# A minibinder interface on a Caldivirga HIT family hydrolase

An exposed β-strand edge next to apolar side chains poses two chemical problems: its backbone needs hydrogen-bond partners, and the neighbouring surface needs a cover of matching shape. Such a site was addressed here with an 83-residue minibinder against the diadenosine tetraphosphate (Ap4A) hydrolase and other HIT family hydrolase-like protein from Caldivirga. All structures and binding effects were computed, not measured.

Target sequence: MKIPGVEYKTLCRYCSLSNELLIAEESGYGIYAYDEPFNNGHIVIVPRRHVSLSELSVEELYKALRLVKRAEATLRSVYHPQGLNIGLVAYPHVAFHIVPRWGGDVSFIKVFFNAKPIPETPIQYAERLRRAWRS

Starting binder: MEEKLKFFFPVNDPDFEDEDEYVLHFVAPDKEDPNGQRFLDLIIKDVGDNLLVKVFDFETGELLSEEIMTPEEFLEFLKELAR

Here is the predicted structure of the unmutated complex.
Amino acid sequence: MKIPGVEYKTLCRYCSLSNELLIAEESGYGIYAYDEPFNNGHIVIVPRRHVSLSELSVEELYKALRLVKRAEATLRSVYHPQGLNIGLVAYPHVAFHIVPRWGGDVSFIKVFFNAKPIPETPIQYAERLRRAWRS
Amino acid sequence: MEEKLKFFFPVNDPDFEDEDEYVLHFVAPDKEDPNGQRFLDLIIKDVGDNLLVKVFDFETGELLSEEIMTPEEFLEFLKELAR
Repeated sequence: MKIPGVEYKTLCRYCSLSNELLIAEESGYGIYAYDEPFNNGHIVIVPRRHVSLSELSVEELYKALRLVKRAEATLRSVYHPQGLNIGLVAYPHVAFHIVPRWGGDVSFIKVFFNAKPIPETPIQYAERLRRAWRS
Repeated sequence: MEEKLKFFFPVNDPDFEDEDEYVLHFVAPDKEDPNGQRFLDLIIKDVGDNLLVKVFDFETGELLSEEIMTPEEFLEFLKELAR
């Protein structure tokens, strides 16, 4: 039985994100390298508390969206992706996902024959993005 | 910074690249299945000082709503969509 208002950190992936992957903490949000990235540079932004999108104030949501835009700029400066996908998981712990995309990243044959250097580990790119975030 | 937020999420698929349009992939609760999720695509376009917001069902491609709203109304819309 879950009690309303009680934080269930051990059951929530976003509550348990590693500080080794933390890029920045701003405005009540943690900005993390995602530990199961779809592509190199995958970032997730989550509030430090376990709340859904509907539980955020309008001001808190506004701040999250500004951080998403900053994450976009940071990723473009570091990786020069051909595109970005923005995902919003609204509940139970709201999460904003920013995923760099390249042409052919879904094509098995291009990856197999002309693979670029394999993506960095999340720990590695967290450090690069941490530096880029600060500049 | 109290400047109005421009709600531009880049559309970075070459087939969808329109400098005025942005895509937000949205995962919300399924109102008919408490254990399920509903996947939506929001297409957001600047129309002057306001936003044109279209909501599509991701699986069927069906247009579910189309509204012009202010940026402030958009924030409330997202919260309501997540209910």

Initially, binder residues 25 and 27 paired with the target backbone at Ile86, Leu88 and Ala90. The binder's helix lay against target Leu53, Val58, Leu61 and Tyr62, and its loops reached target Leu65, Glu72 and Tyr91. Each mutant was compared with the reference, the best design up to that point. Residues belong to the binder unless labelled as the target's.

## The strand edge and flanking loops

For Asn12Arg/His25Phe, predicted binding was essentially unchanged relative to the starting design. Phe25 retained the histidine's backbone hydrogen bonds to target Ile86 and Leu88. Arg12 formed a backbone pairing with target Leu84, which the asparagine had only grazed, while Leu5 lost contact with target Tyr62. Gain and loss may have cancelled, and the mutations were not kept.

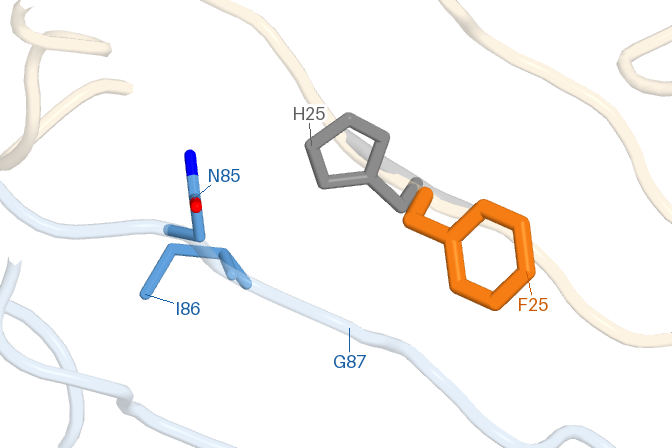
His25Phe near target Asn85, Ile86 and Gly87, with the old side chain gray, the new one orange and target residues blue. Here and below, any dashes link polar atoms that lie close in one sampled model; some don't hold up in repeat predictions, and the text doesn't count them.

Introducing Pro10Tyr/Gly36Asn left modelled binding steady. Pro10 had rested against target Glu72 and Leu84, and the Gly36 backbone had hydrogen-bonded to target Tyr91. Neither replacement held a lasting contact, and Gln37 also left that tyrosine. These loop contacts therefore seemed dispensable here, and the reference stood.

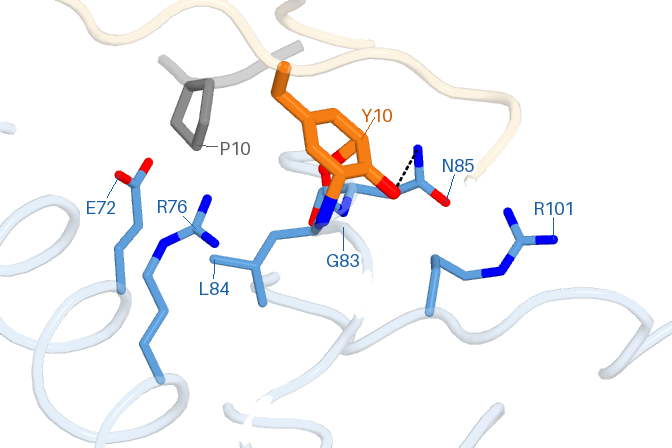
Pro10Tyr with target Glu72, Arg76, Gly83, Leu84, Asn85 and Arg101.

## The helical face

Taken together, Lys4Glu/Leu5Val/Leu75Tyr appeared to disfavor predicted binding and was discarded. Glu4 brushed target Tyr62, and Val5 preserved the leucine's contact there. Tyr75 still met target Leu61 and Tyr62 but traded Val58 for Leu65. Although Val11 reached target Glu72, Leu78 lost target Leu61, and Lys79 lost target Val58 and its hydrogen bond to target Ser54. The larger ring may have unseated the helix, though it was not tested alone.

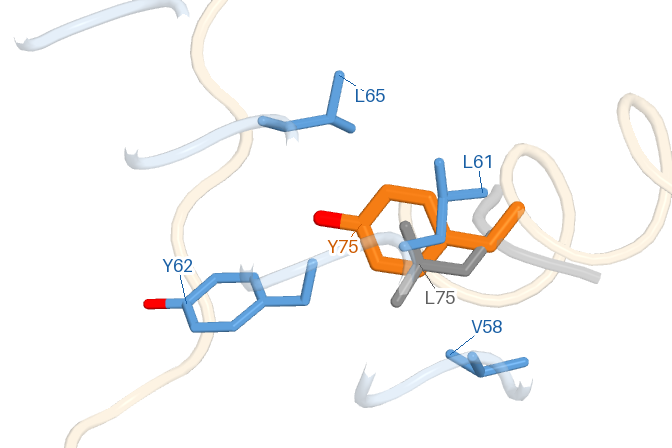
Leu75Tyr among target Val58, Leu61, Tyr62 and Leu65.

With Lys4Glu/Ala82Gly, computed binding improved, and this mutant became the reference. Where Lys4 had found no stable partner, Glu4 hydrogen-bonded to target Tyr62 and formed a salt bridge with target Arg66. Gly82 only skimmed target Leu53 and Ala90, whereas the alanine had sat against that leucine, and Gly36 and Gln37 released target Tyr91. Charge pairing was a plausible benefit, but Glu4 had also been present in the preceding, weaker mutant, and the glycine's share was unresolved.

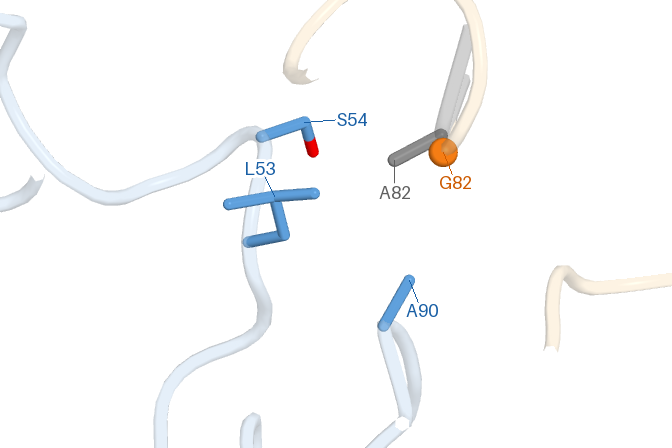
Ala82Gly beside target Leu53, Ser54 and Ala90.

## The paired strand and adjacent apolar surface

Introducing His25Thr/Ala28Glu loosened predicted binding, and the pair was dropped. Thr25 maintained the backbone pairing but lacked the contact that His25 made with target Asn85 in the reference. Glu28, like the alanine, lay only marginally against target Ala90. Either the loss of a flat ring or the placement of a charge near apolar surface could have been responsible.

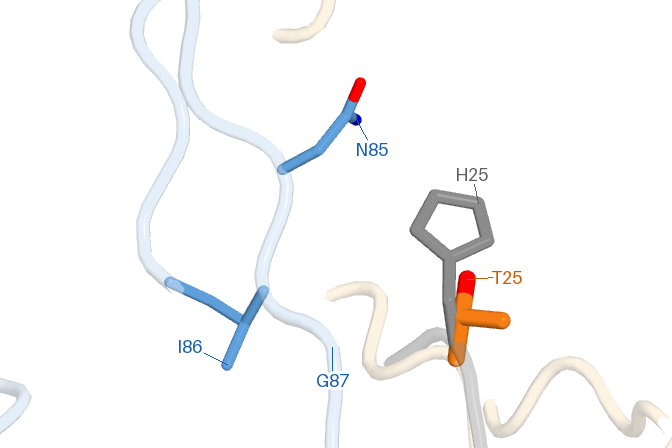
His25Thr beside target Asn85, Ile86 and Gly87.

The combination Glu4Trp/Val27Leu appeared neutral for computed binding and was not retained. Leu27 reproduced the valine's backbone bonds to target Leu88 and Ala90 and its contact with target Val89. Trp4 gave up the glutamate's interactions with target Tyr62 and Arg66 and made no lasting ones of its own. Unless Leu27 compensated, the salt bridge mattered less than its chemistry suggested.

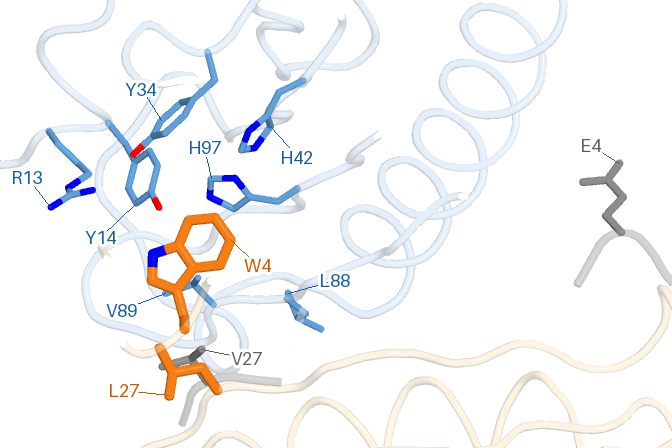
Val27Leu from the Glu4Trp/Val27Leu mutant, with target Arg13, Tyr14, Tyr34, His42, Leu88, Val89 and His97.

For Leu75Ala/Gly82Met, predicted binding deteriorated sharply, and the mutant was rejected. Leu75 had covered target Val58 and Leu61, while Gly82 had lain at the fringe of target Leu53 and Ala90. No reliable binding mode emerged, so new contacts could not be assigned. Alanine may have left an apolar gap, methionine may have crowded the helix end, or both.

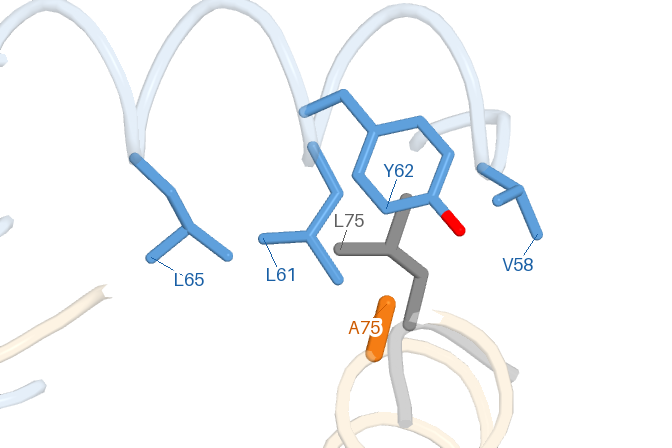
Leu75Ala with target Val58, Leu61, Tyr62 and Leu65.

Introducing Asp13Glu/Tyr22His/Leu78Thr gave much looser modelled binding, again without a trustworthy placement, and the reference stood. Previously, Tyr22 had hydrogen-bonded to target Glu72 and leaned on target Ile86, Leu78 had contacted target Leu61, and Asp13 had grazed target Arg76. Smaller, more polar residues at 22 and 78 could have weakened the apolar cover or the binder's own fold.

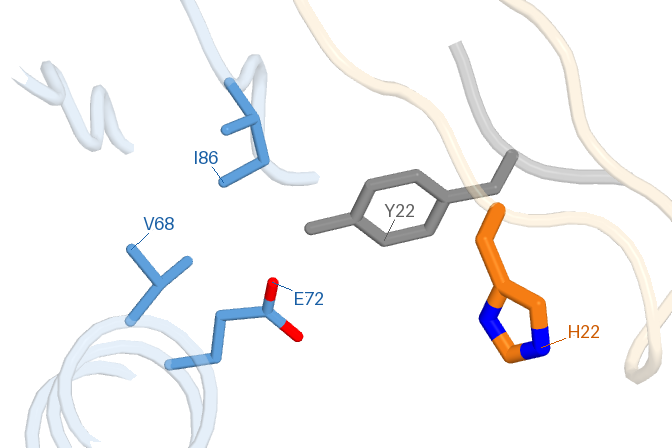
Tyr22His, with the mutant laid onto the earlier design's pose, near target Val68, Glu72 and Ile86.

As a set, His25Tyr/Gln37Pro/Phe39Glu appeared to favor predicted binding and was carried forward. Tyr25 preserved the strand pairing and lay over target Gly87, whereas the histidine had contacted target Asn85. Because glycine has no side chain, it leaves room for a flat ring against the backbone. Pro37 met target Tyr91, which Gln37 no longer reached, while position 39 had no stable target contact before or after. Leu24 also gained target Gly87, and Phe26 lost target Ala90. Both Tyr25 and Pro37 were credible contributors, but neither was isolated.

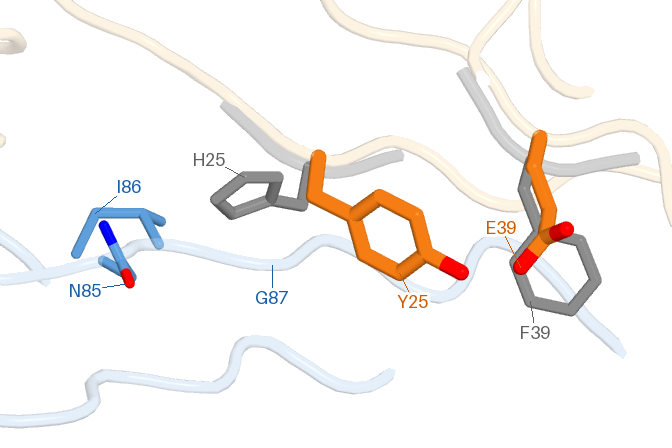
His25Tyr, shown for a mutant also carrying Phe39Glu, with target Asn85, Ile86 and Gly87.

## Contacts around the target tyrosines

With Pro10Tyr/Pro29Glu, computed binding fell steeply, and the pair was discarded. Tyr10 lost the proline's contact with target Glu72, while Glu29 still adjoined target Tyr91. Since Pro10Tyr had been tolerated in an earlier background, suspicion fell on position 29, where glutamate removed a backbone constraint and set a charge beside an aromatic ring. The contacts alone did not explain so large a drop.

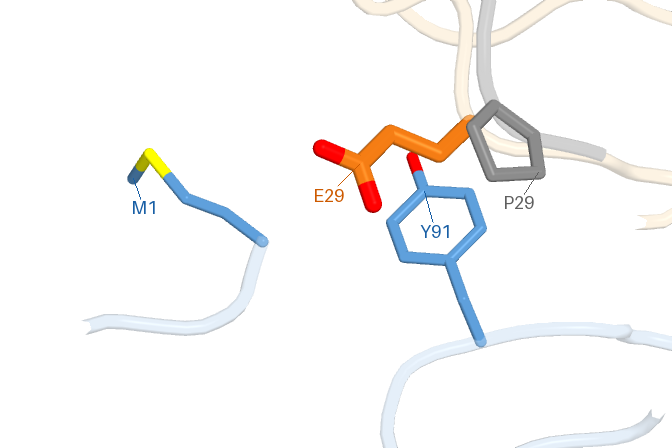
Pro29Glu near target Met1 and Tyr91.

Introducing Leu75Phe/Lys79Met weakened predicted binding, so neither mutation was kept. Like tyrosine before it, Phe75 exchanged target Val58 for Leu65, and Leu78 again lost target Leu61. Met79 contacted target Leu53, Ser54 and Leu61 but could not supply the lysine's hydrogen bonds to the backbone of target Ser54 and Leu56. Leu24 also lost target Leu88. New contacts from Val11 and a salt bridge between Asp13 and target Arg101 did not compensate. The recurring shift suggested that aromatic rings fitted position 75 poorly.

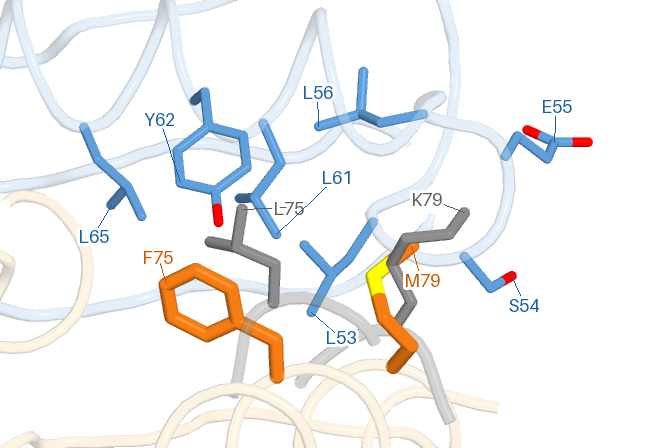
Leu75Phe/Lys79Met with target Leu53, Ser54, Glu55, Leu56, Leu61, Tyr62 and Leu65.

The pair Leu5Glu/Pro37Arg appeared neutral in the predictions and did not replace the reference. Glu5 abandoned the leucine's contact with target Tyr62, and Arg37 only glanced off target Tyr91, against which the proline had rested. Both positions thus seemed to tolerate charge, which weakened the case for Pro37 as the source of the earlier gain.

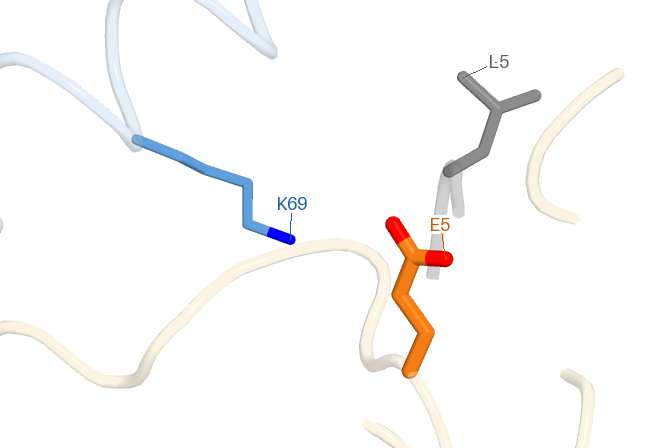
Leu5Glu near target Lys69, with the old binder laid onto the new pose.

For Glu4Lys/Tyr25Arg, modelled binding deteriorated, and the mutant was set aside. Lys4 lay against target Tyr62 without the glutamate's hydrogen bond. Arg25 kept the backbone pairing but no longer covered target Gly87. Pro37 lost target Tyr91, although Phe26 regained target Ala90 and Asp15 formed a salt bridge with target Arg101. The result fitted a preference for a ring at 25, but the charge reversal near target Arg66 could also have contributed.

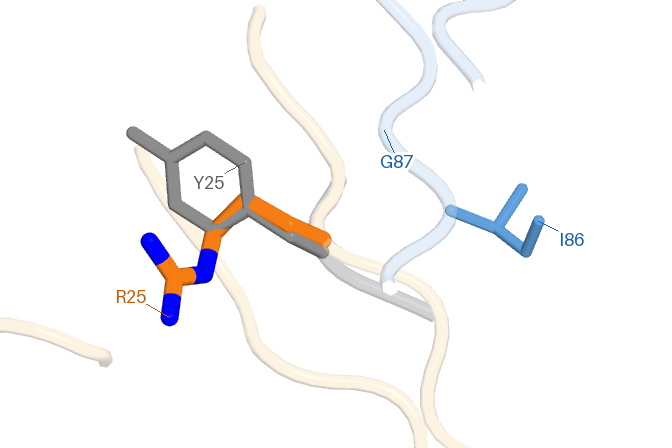
Tyr25Arg beside target Ile86 and Gly87.

## Strand side chains and the interface rim

Introducing Tyr22Leu/Phe26Met held predicted binding steady, and the reference was retained. Leu22 had only slight contact with target Ile86, which the tyrosine had covered. Met26 kept the phenylalanine's contact with target Leu88 but not Leu53, and Val27 lost target Val89. Apolar replacements apparently sufficed here despite the thinner coverage.

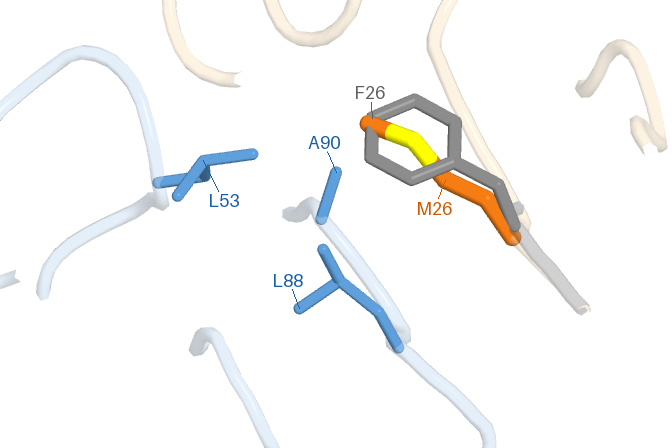
Phe26Met with target Leu53, Leu88 and Ala90.

Together, Phe8Leu/Tyr22Phe/Leu24Thr appeared to disfavor computed binding and was rejected. Leu8 preserved the contact with target Leu65, while Phe22 disengaged from target Ile86. Thr24 retained target Ile86 but lost the leucine's reach to target Gly87 and Leu88, and Tyr25 left that glycine too. Gains between Asp13 and target Arg101, and between Phe26 and target Ala90, were insufficient. Because position 22 had just tolerated a loss of contact, the short, polar Thr24 was the likelier cause.

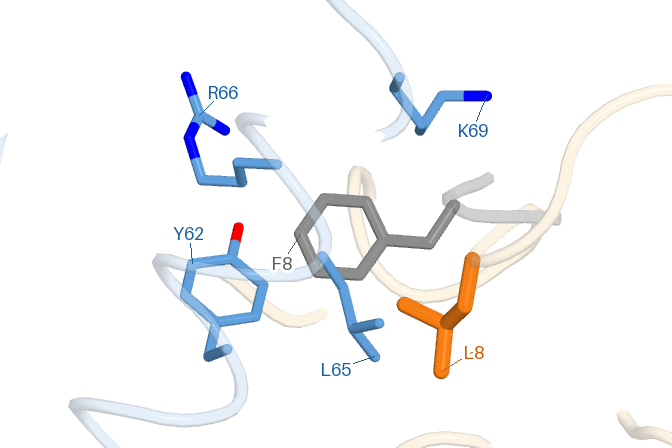
Phe8Leu near target Tyr62, Leu65, Arg66 and Lys69.

With Val11Pro/Asn50Lys, predicted binding improved, and the mutant became the reference. Pro11 approached target Arg76 as faintly as the valine had, and position 50 had no stable target contact in either form. These contacts did not explain the gain. Proline may have stiffened the loop in a suitable shape, but its effect was not separated from that of Lys50.

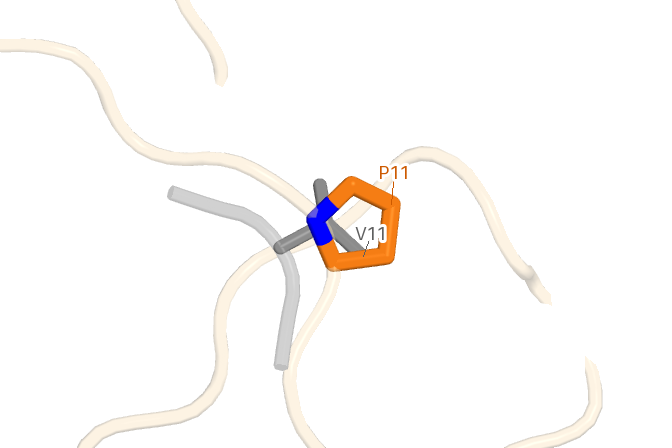
Val11Pro, with no target residue close enough to be drawn.

Introducing Glu72Arg/Lys79Ile left modelled binding about the same, and the pair was not adopted. Arg72 skirted target Val58 and Glu59, where the glutamate had made no lasting contact. Ile79 lost the lysine's hydrogen bonds but maintained its contacts with target Ser54, Val58 and Leu61. Tyr22 gained contact with target Glu72, while Glu76 lost target Val58. The lysine's hydrocarbon portion may therefore have mattered more than its amino group.

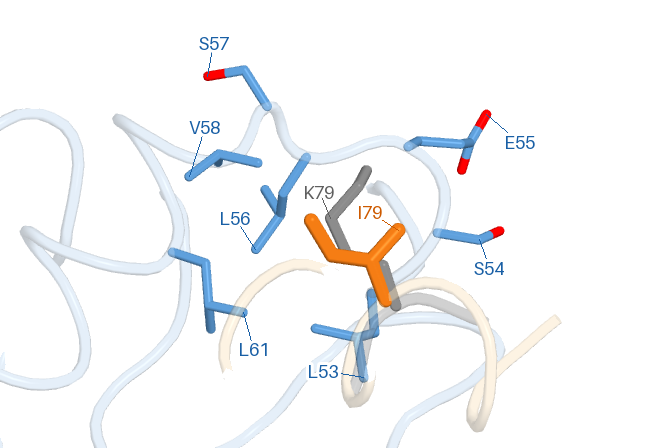
Lys79Ile with target Leu53, Ser54, Glu55, Leu56, Ser57, Val58 and Leu61.

## What the target required

The best design overall carried Lys4Glu/Val11Pro/His25Tyr/Gln37Pro/Phe39Glu/Asn50Lys/Ala82Gly. Its interface was modelled with confidence, and its predicted binding was far better than that of the starting design.

Final binder: MEEELKFFFPPNDPDFEDEDEYVLYFVAPDKEDPNGPRELDLIIKDVGDKLLVKVFDFETGELLSEEIMTPEEFLEFLKELGR

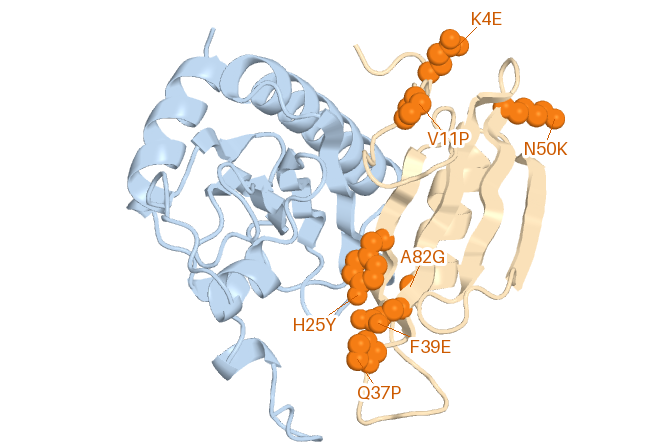
The final complex, with the target pale blue, the binder pale orange and side chains that differ from the start as orange spheres.

The predictions favored a binder strand paired through positions 25 and 27 with target Ile86, Leu88 and Ala90. On that strand they favored a ring at 25, with tyrosine covering target Gly87 in the best design, leucine at 24, and apolar side chains at 22, 26 and 27. Against target Val58, Leu61 and Tyr62, they favored leucines at 75 and 78, supported by lysine or isoleucine at 79. Pro29 beside target Tyr91 appeared worth preserving, as did Pro11, Lys50 and Gly82 from the improved mutants. Positions 4, 5 and 37 were more permissive.

Because every mutation was tested alongside others, these preferences remained inferences. The predictions argued against aromatic rings or alanine at 75, threonine at 24 or 78, histidine at 22, threonine or arginine at 25, glutamate at 29 and methionine at 82. Throughout, they favored a well-fitted apolar cover around the paired strand over added salt bridges at the rim.